Biochemist: The target is ferredoxin:thioredoxin reductase from the Asgard group: MKEKTAEDVSKYVKQVADKRGWILHPNDDGTLDMLVDGLKDYYNRVGYFNCPCRDSYEDMKFDRDIMCPCDYAQPDIDEFGRCYCALFLDPDFDFKVEIEMIPERRPEEKW

The starting nanobody, numbered sequentially along its chain, is: EVQLVESGGGVVQPGGSLRLSCVASRITELPLIMAWYRQTPGNQRDWLATILKRGLPAYADSVKGRFTVSRDNAKNTVYLQMNSLRPEDTALYYCRDSGNFYWGQGTLVTVSS

Co-folded model of the target and the binder:
Amino acid sequence: MKEKTAEDVSKYVKQVADKRGWILHPNDDGTLDMLVDGLKDYYNRVGYFNCPCRDSYEDMKFDRDIMCPCDYAQPDIDEFGRCYCALFLDPDFDFKVEIEMIPERRPEEKW
Amino acid sequence: EVQLVESGGGVVQPGGSLRLSCVASRITELPLIMAWYRQTPGNQRDWLATILKRGLPAYADSVKGRFTVSRDNAKNTVYLQMNSLRPEDTALYYCRDSGNFYWGQGTLVTVSS
């Protein structure tokens, strides 16, 4: 398994955001760096980018829907302006408006 | 809606310690990304520490080694343990939900001889 660096993962998430028309968490408190490190740690342990804010089965067969960018990212961004882990935001996200904690969109049978 | 309420602030002598708490209410578990900031009059809020639900914490260089952030998910509480306090640590301390971008009301820490 080829190890990824934090720089490799930072490039990956930037490319995803650019392709999808999203922006990244502003990293005003180290959050982006920590999410990137979480993706890196998962990849180097299990071989895929599991969502850093969700538990992993450590088996791709069961985690396919929560590999970053997860199946729920676009609907969450459309409805709430951000994905579940706040890595990706709507480009028009209004940081002045407090938003409620978003609910888990992943079906319960997959938890 | 979620409310964040900080507590544990007070007056302490230089070299002393305090433990701040941030209780999140109206939710069954703490938000996934929680952070501590502080603010002095006339200045913007300074980031201190961030903790993910599942990850290691991160610290600003100015407090690394002196402050420790931790979380107790059973109590919906995030803590900031502050050791070796200095007069320049005097500030209003806020917790923040960094995933949903909202703030607590703050708790005042005064470090004074």
């Amino acid at each position: 398994m080829k190890e990824k660096t934090a720089e490799d993962v930072s490039k990956y998430v930037k490319q995803v955001a650019d392709k999808r028309g999203w922006i990244l968490h502003p990293n005003d408190d180290g959050t982006l760096d920590m999410l990137v490190d979480g993706l890196k740690d998962y990849y180097n342990r299990v071989g895929y980018f599991n969502c850093p804010c969700r538990d992993s089965y450590e088996d791709m067969k069961f985690d396919r829907d929560i590999m970053c960018p997860c199946d729920y990212a676009q609907p969450d961004i459309d409805e709430f302006g951000r994905c579940y882990c706040a890595l990706f935001l709507d480009p028009d996200f209004d940081f002045k408006v407090e938003i409620e904690m978003i609910p888990e969109r992943r079906p319960e049978e997959k938890w | 809606e979620v409310q964040l309420v900080e507590s544990g602030g007070g007056v302490v002598q230089p070299g002393g310690s305090l433990r701040l708490s941030c209780v999140a209410s109206r939710i069954t578990e703490l938000p996934l990304i929680m952070a501590w900031y502080r603010q002095t009059p006339g200045n913007q809020r300074d980031w201190l520490a961030t903790i993910l639900k599942r990850g290691l914490p991160a610290y600003a260089d100015s407090v690394k080694g002196r402050f420790t952030v931790s979380r107790d998910n059973a109590k919906n509480t995030v803590y900031l343990q502050m050791n070796s306090l200095r007069p320049e640590d005097t500030a209003l301390y806020y917790c923040r939900d960094s995933g949903n971008f909202y703030w607590g009301q703050g708790t005042l820490v005064t470090v004074s001889s």

All structures and binding outcomes here are computed, not measured.

The first step is P57T. How does this variant bind compared with the starting baseline?

Structural biologist: It is predicted to bind about as well. Proline and threonine at this CDR2 position both only graze the target's M34, so little seems to be at stake. The baseline stays.

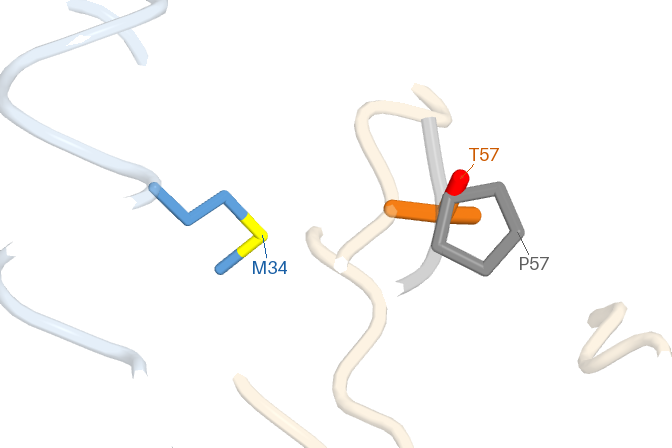
P57T near the target's M34, with the old side chain gray, the new one orange and target residues blue. The close-ups each come from a single predicted structure, whose polar contacts are dashed; some don't hold up in repeat predictions, and the text doesn't count them.

Biochemist: Does L30V/A35K/L52Y/N100G enhance binding?

Structural biologist: No, predicted binding falls sharply. In the baseline, A35 sits against the target's D29, L52 against its M34 and L35, and N100 hydrogen-bonds to its R82. The variant cannot be placed reliably, so I can't assign the loss to any one edit.

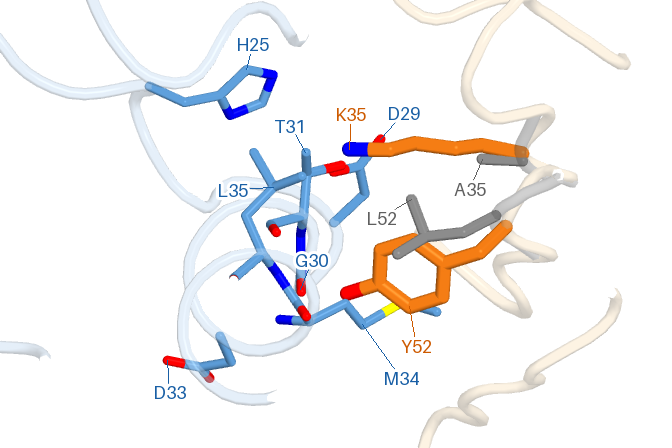
L52Y and A35K laid onto the earlier design's pose, near target residues D29, M34 and L35.

Biochemist: Tell me whether R54D/N100G/F101Y/Y102K raises binding.

Structural biologist: It doesn't; it is predicted to lower it greatly. The binder's R54 forms a salt bridge with the target's D55, which an aspartate might repel. With several edits and no trustworthy structure, that is only a guess.

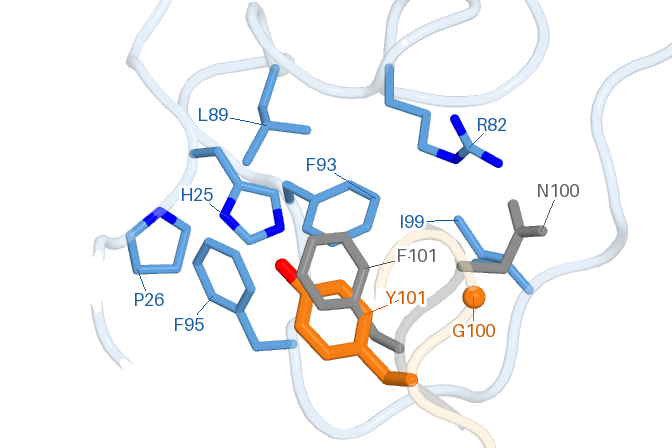
F101Y and N100G, with target residues H25, R82, F93 and F95.

Biochemist: How does E29F/R54G/N100T/F101N stack up against the baseline?

Structural biologist: Far behind it in predicted binding. Glycine cannot make that salt bridge, and the binder gives up the F101 ring that rests against the target's L89, F93 and F95. The variant's placement is too uncertain to show what matters.

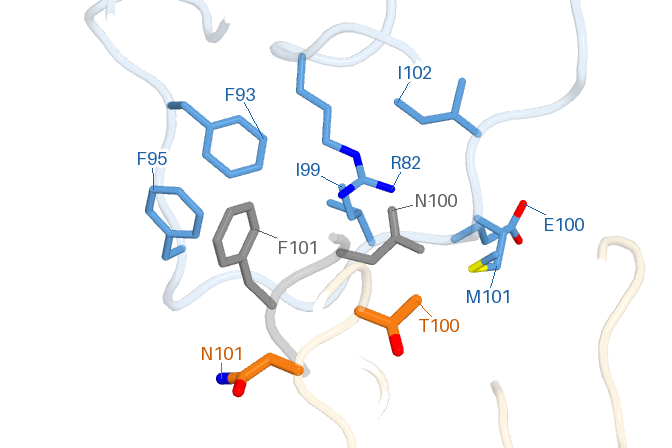
N100T and F101N, with target residues R82, F95 and I99.

Biochemist: Pick the word for L32F/L52I/R96H/S98R: stronger or weaker?

Structural biologist: Much weaker, by prediction. The baseline's R96 pairs with the target's acidic D28 and D29, and its S98 hydrogen-bonds to that same D29. The edits may disturb this polar patch or crowd another, but no dependable complex emerges to tell us.

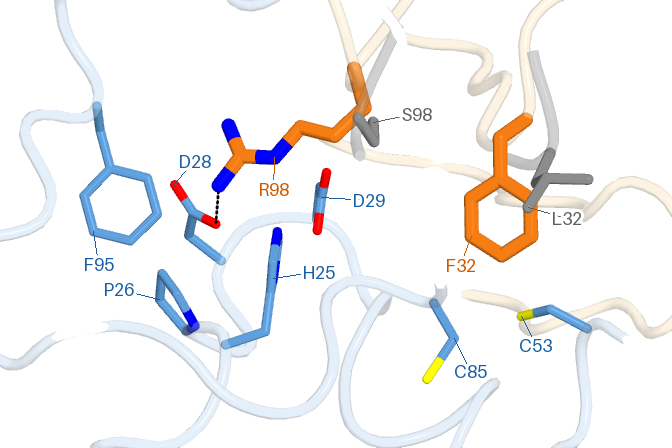
S98R and L32F, with target residues H25, D29, C53 and C85.

Biochemist: Is binding preserved, improved or reduced after I27Y/L52Y/N100Y/F101N?

Structural biologist: Greatly reduced, the prediction says. Tyrosines may be too bulky where L52 meets the target's M34 and N100 meets its R82, though again the binding geometry is unresolved. The starting design remains the baseline.

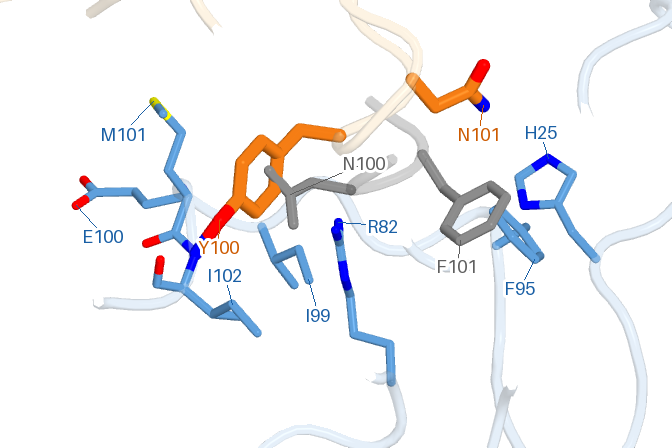
N100Y and F101N, with target residues H25, R82, F95 and I99.

Biochemist: Describe how R54K/P57T/G99L/F101N binds relative to the baseline.

Structural biologist: It is predicted to bind more tightly, and becomes the baseline. K54 keeps the salt bridge to the target's D55. In CDR3, N101 gives up the phenylalanine's packing, but L99 now lies against the target's R82, A86 and F95, where glycine offered a backbone hydrogen bond to R82. Leucine plausibly takes over the hydrophobic role, although these edits aren't separated.

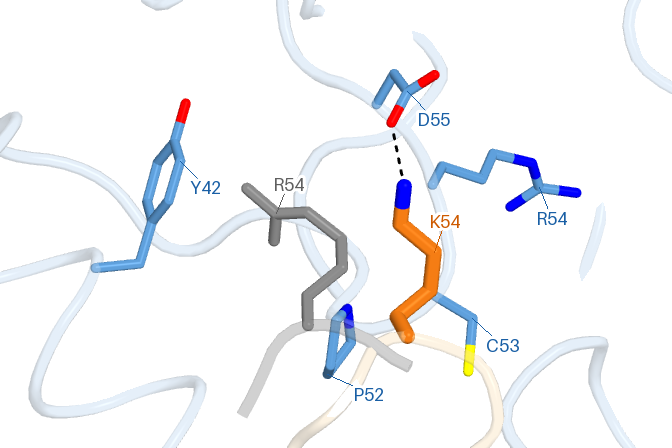
R54K, with target residues Y42, C53 and D55.

Biochemist: Does L52N enhance binding?

Structural biologist: Yes, predicted binding improves, and the edit carries forward. Asparagine keeps leucine's contact with the target's M34 and adds a hydrogen bond to the backbone of its P52, which a leucine side chain cannot make. The binder's K53 also gains a hydrogen bond to the target's Y84. These gains seem to outweigh losing the salt bridge to its D55.

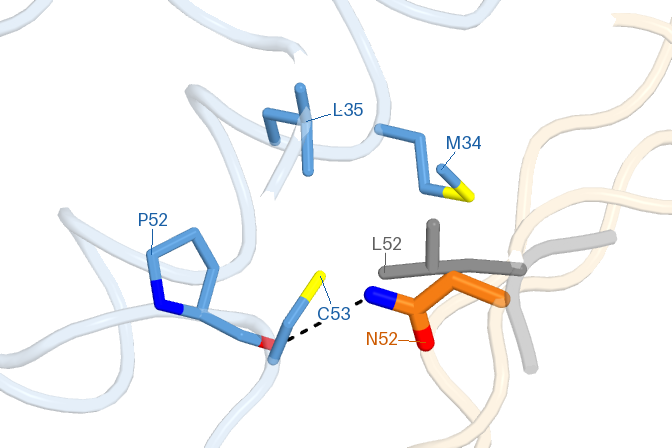
L52N, with target residues M34, P52 and C53.

Biochemist: Say whether T50M/R96A raises binding.

Structural biologist: It doesn't; modelled binding drops steeply, with no reliable bound structure. T50 hydrogen-bonds to the backbone of the target's D29 and touches its M34, whereas R96 by now only brushes D29. I suspect the swap of a small hydroxyl side chain for a long methionine, but can't exclude R96A.

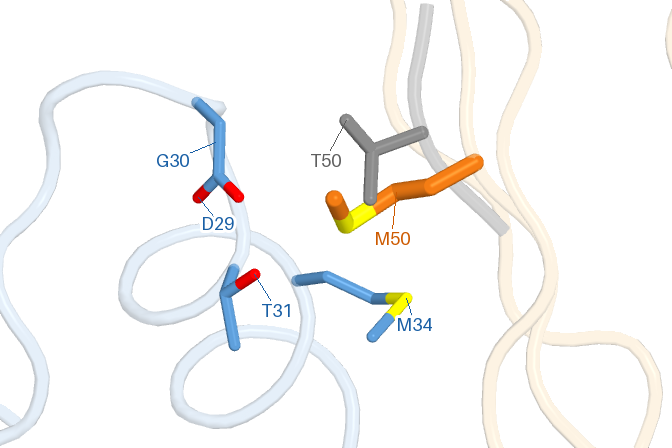
T50M, with target residues D29, G30, T31 and M34.

Biochemist: Where does L30V/S98I stand against the baseline?

Structural biologist: Roughly level in predicted binding, so it isn't adopted. Either residue at position 30 only skims the target's M101. I98 replaces serine's hydrogen bond to the target's D29 with packing, and K54 regains its salt bridge, so the changes may offset each other.

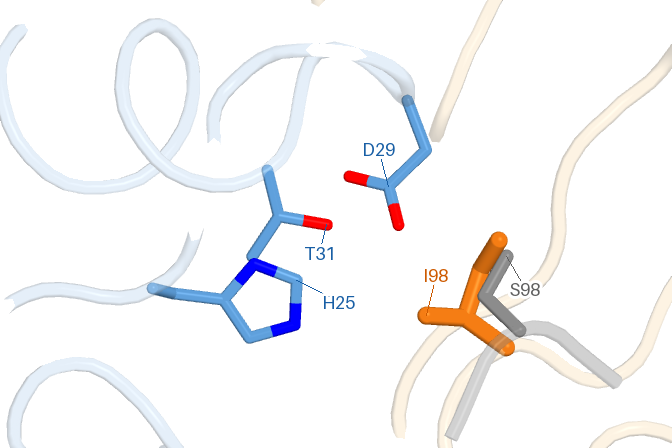
S98I, with target residues H25, D29 and T31.

Biochemist: Stronger or weaker for P31S/I33L?

Structural biologist: Weaker, as modelled. In CDR1, L33 settles against the target's T31, but the binder's A58 and L99 lose their packing with the target's M34 and A86, respectively. Proline makes no steady contact here, so its rigidity, or isoleucine's branching, may help shape the loop.

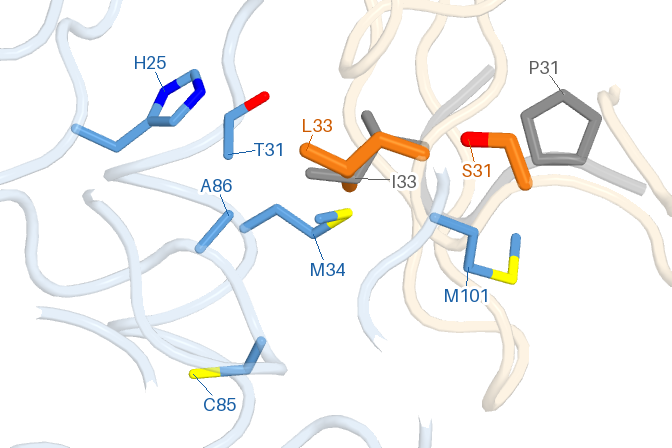
I33L and P31S, with target residues T31, A86 and M101.

Biochemist: Does N52I leave binding preserved, improved or reduced?

Structural biologist: Reduced, in the prediction. Isoleucine touches the target's M34 and C53 but loses the hydrogen bond to its P52 backbone, and K53's bond to the target's Y84 goes too. This spot seems to reward a polar partner over more hydrophobic surface.

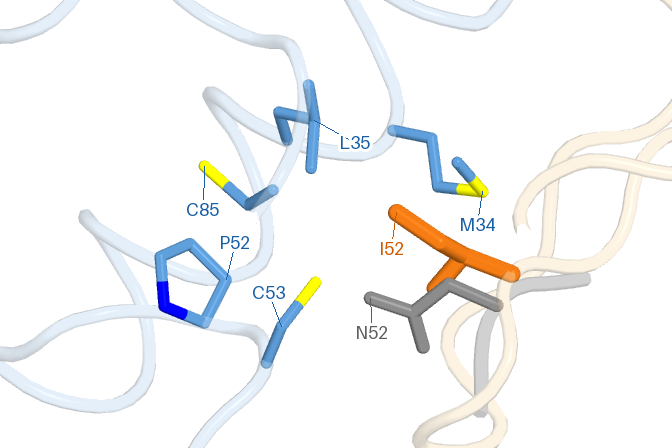
N52I, with target residues M34, P52 and C53.

Biochemist: How does E29Y/N52L bind compared with the baseline?

Structural biologist: It is expected to bind far more weakly. Restoring leucine removes those same hydrogen bonds, consistent with the earlier preference for asparagine. Y29 touches the target's M101 as glutamate does, and this step can't separate its share.

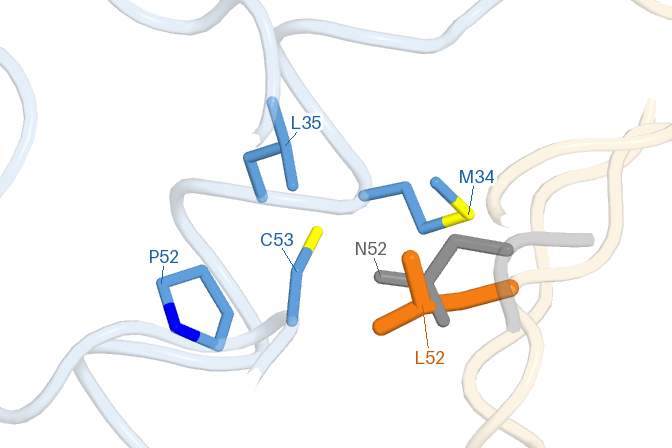
N52L, with target residues M34, L35, P52 and C53.

Biochemist: Does K54W enhance binding?

Structural biologist: No, it greatly reduces predicted binding. Lysine lies along the target's C53 and R54, while tryptophan contacts its C53, Y84 and M101. Meanwhile the binder's E29, L32 and K53 lose their contacts with the target's M101, C85 and Y84, respectively. The large ring apparently gains ground by displacing its neighbours.

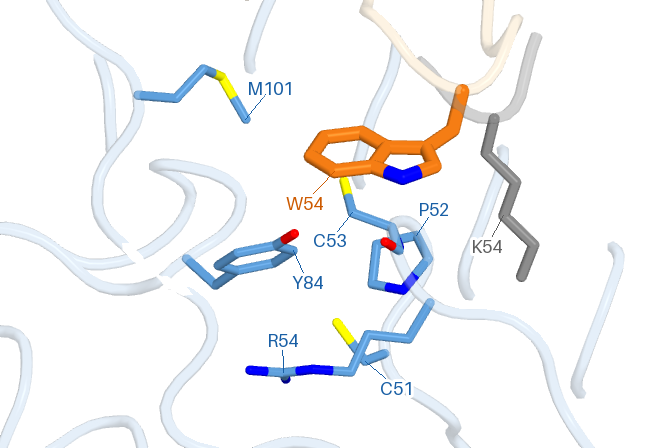
K54W, with target residues C53, R54, Y84 and M101.

Biochemist: Tell me whether T50S/N52F raises binding.

Structural biologist: It doesn't; the computed binding is much lower. F52 rests against the target's M34 and P52 without asparagine's hydrogen bond. S50, despite keeping a hydroxyl, loses the bond to the target's D29 backbone and most of its contact with M34. Threonine's methyl may both pack and orient the side chain, but either edit could be responsible.

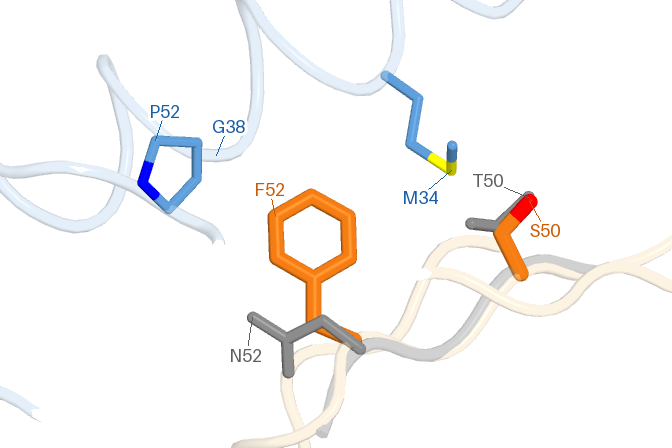
N52F and T50S, with the old binder laid onto the new pose, near target residues M34, G38 and P52.

Biochemist: How does L32M/N100S stack up?

Structural biologist: Far ahead in predicted binding, and it becomes the baseline. Leucine at 32 touches the target's C53 and C85; the longer, flexible methionine also reaches its Y84 and M101. S100 hydrogen-bonds to the backbone of the target's V97, where asparagine only grazed its I99. The binder's V2, L4 and P31 now close against that I99. Both edits could contribute.

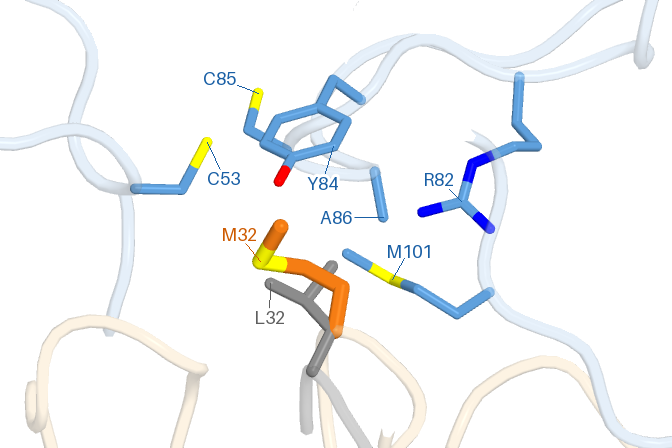
L32M, with target residues C53, Y84, C85 and M101.

Biochemist: And S100N alone: stronger or weaker?

Structural biologist: Weaker, by prediction, so serine stays. Asparagine bonds to the backbone of the target's I99 instead of V97, and the binder's V2, L4 and P31 lose their packing there. This isolates a benefit of serine, perhaps because its small size lets the surfaces draw closer.

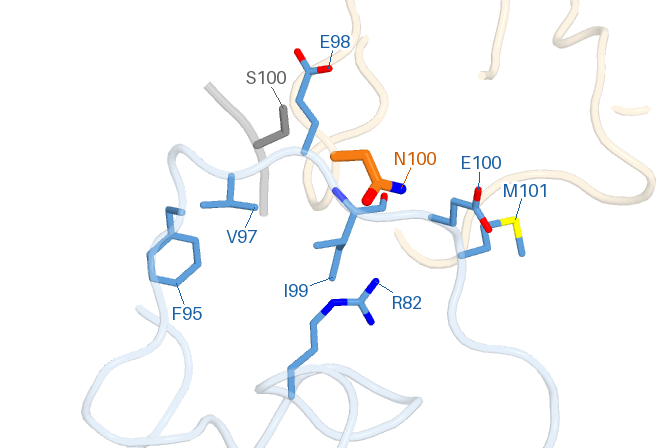
S100N, with target residues V97, E98 and I99.

Biochemist: Is binding preserved, improved or reduced with E29Y alone?

Structural biologist: Predicted binding is reduced. Both residues lie against the target's M101, so the contacts don't explain the loss.

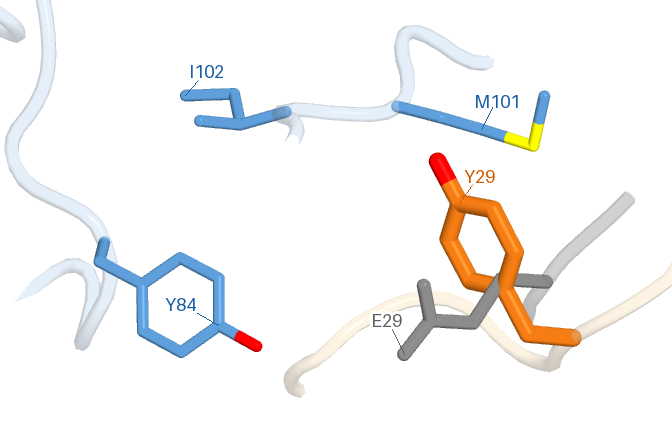
E29Y, with target residues Y84, M101 and I102.

Biochemist: Which design comes out best overall?

Structural biologist: The one carrying L32M/L52N/R54K/P57T/G99L/N100S/F101N. It is predicted to bind far better than the start, with a confidently modelled interface. Its sequence is: EVQLVESGGGVVQPGGSLRLSCVASRITELPMIMAWYRQTPGNQRDWLATINKKGLTAYADSVKGRFTVSRDNAKNTVYLQMNSLRPEDTALYYCRDSLSNYWGQGTLVTVSS

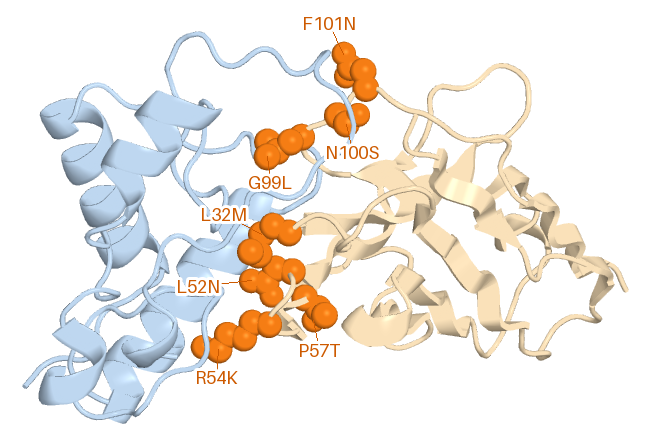
The final complex, with the target pale blue, the binder pale orange and side chains that differ from the start as orange spheres.

Biochemist: So what does this target want from a binder?

Structural biologist: The predictions favor compact polar side chains where the target offers its backbone. The clearest cases are N52, bonding to the target's P52, and S100, bonding to its V97. T50 plays a similar part at its D29, though it is only ever changed alongside another edit.

They also favor aliphatic side chains on the hydrophobic patches: M32 against the target's C53, Y84, C85 and M101, and L99 against its L89, F93 and F95. Both arrive with other edits, so their individual credit is inferred. Around them, the binder's K53 bonds to the target's Y84, K54 follows its C53 and R54, and V2, L4 and P31 gather around its I99.

The predictions argue against leucine or isoleucine at binder position 52, tryptophan at 54, tyrosine at 29, asparagine at 100, and P31S/I33L together. The salt bridge to the target's D55 appears dispensable, and extra bulk looks like a poor trade whenever it costs a backbone hydrogen bond or a neighbour's contact.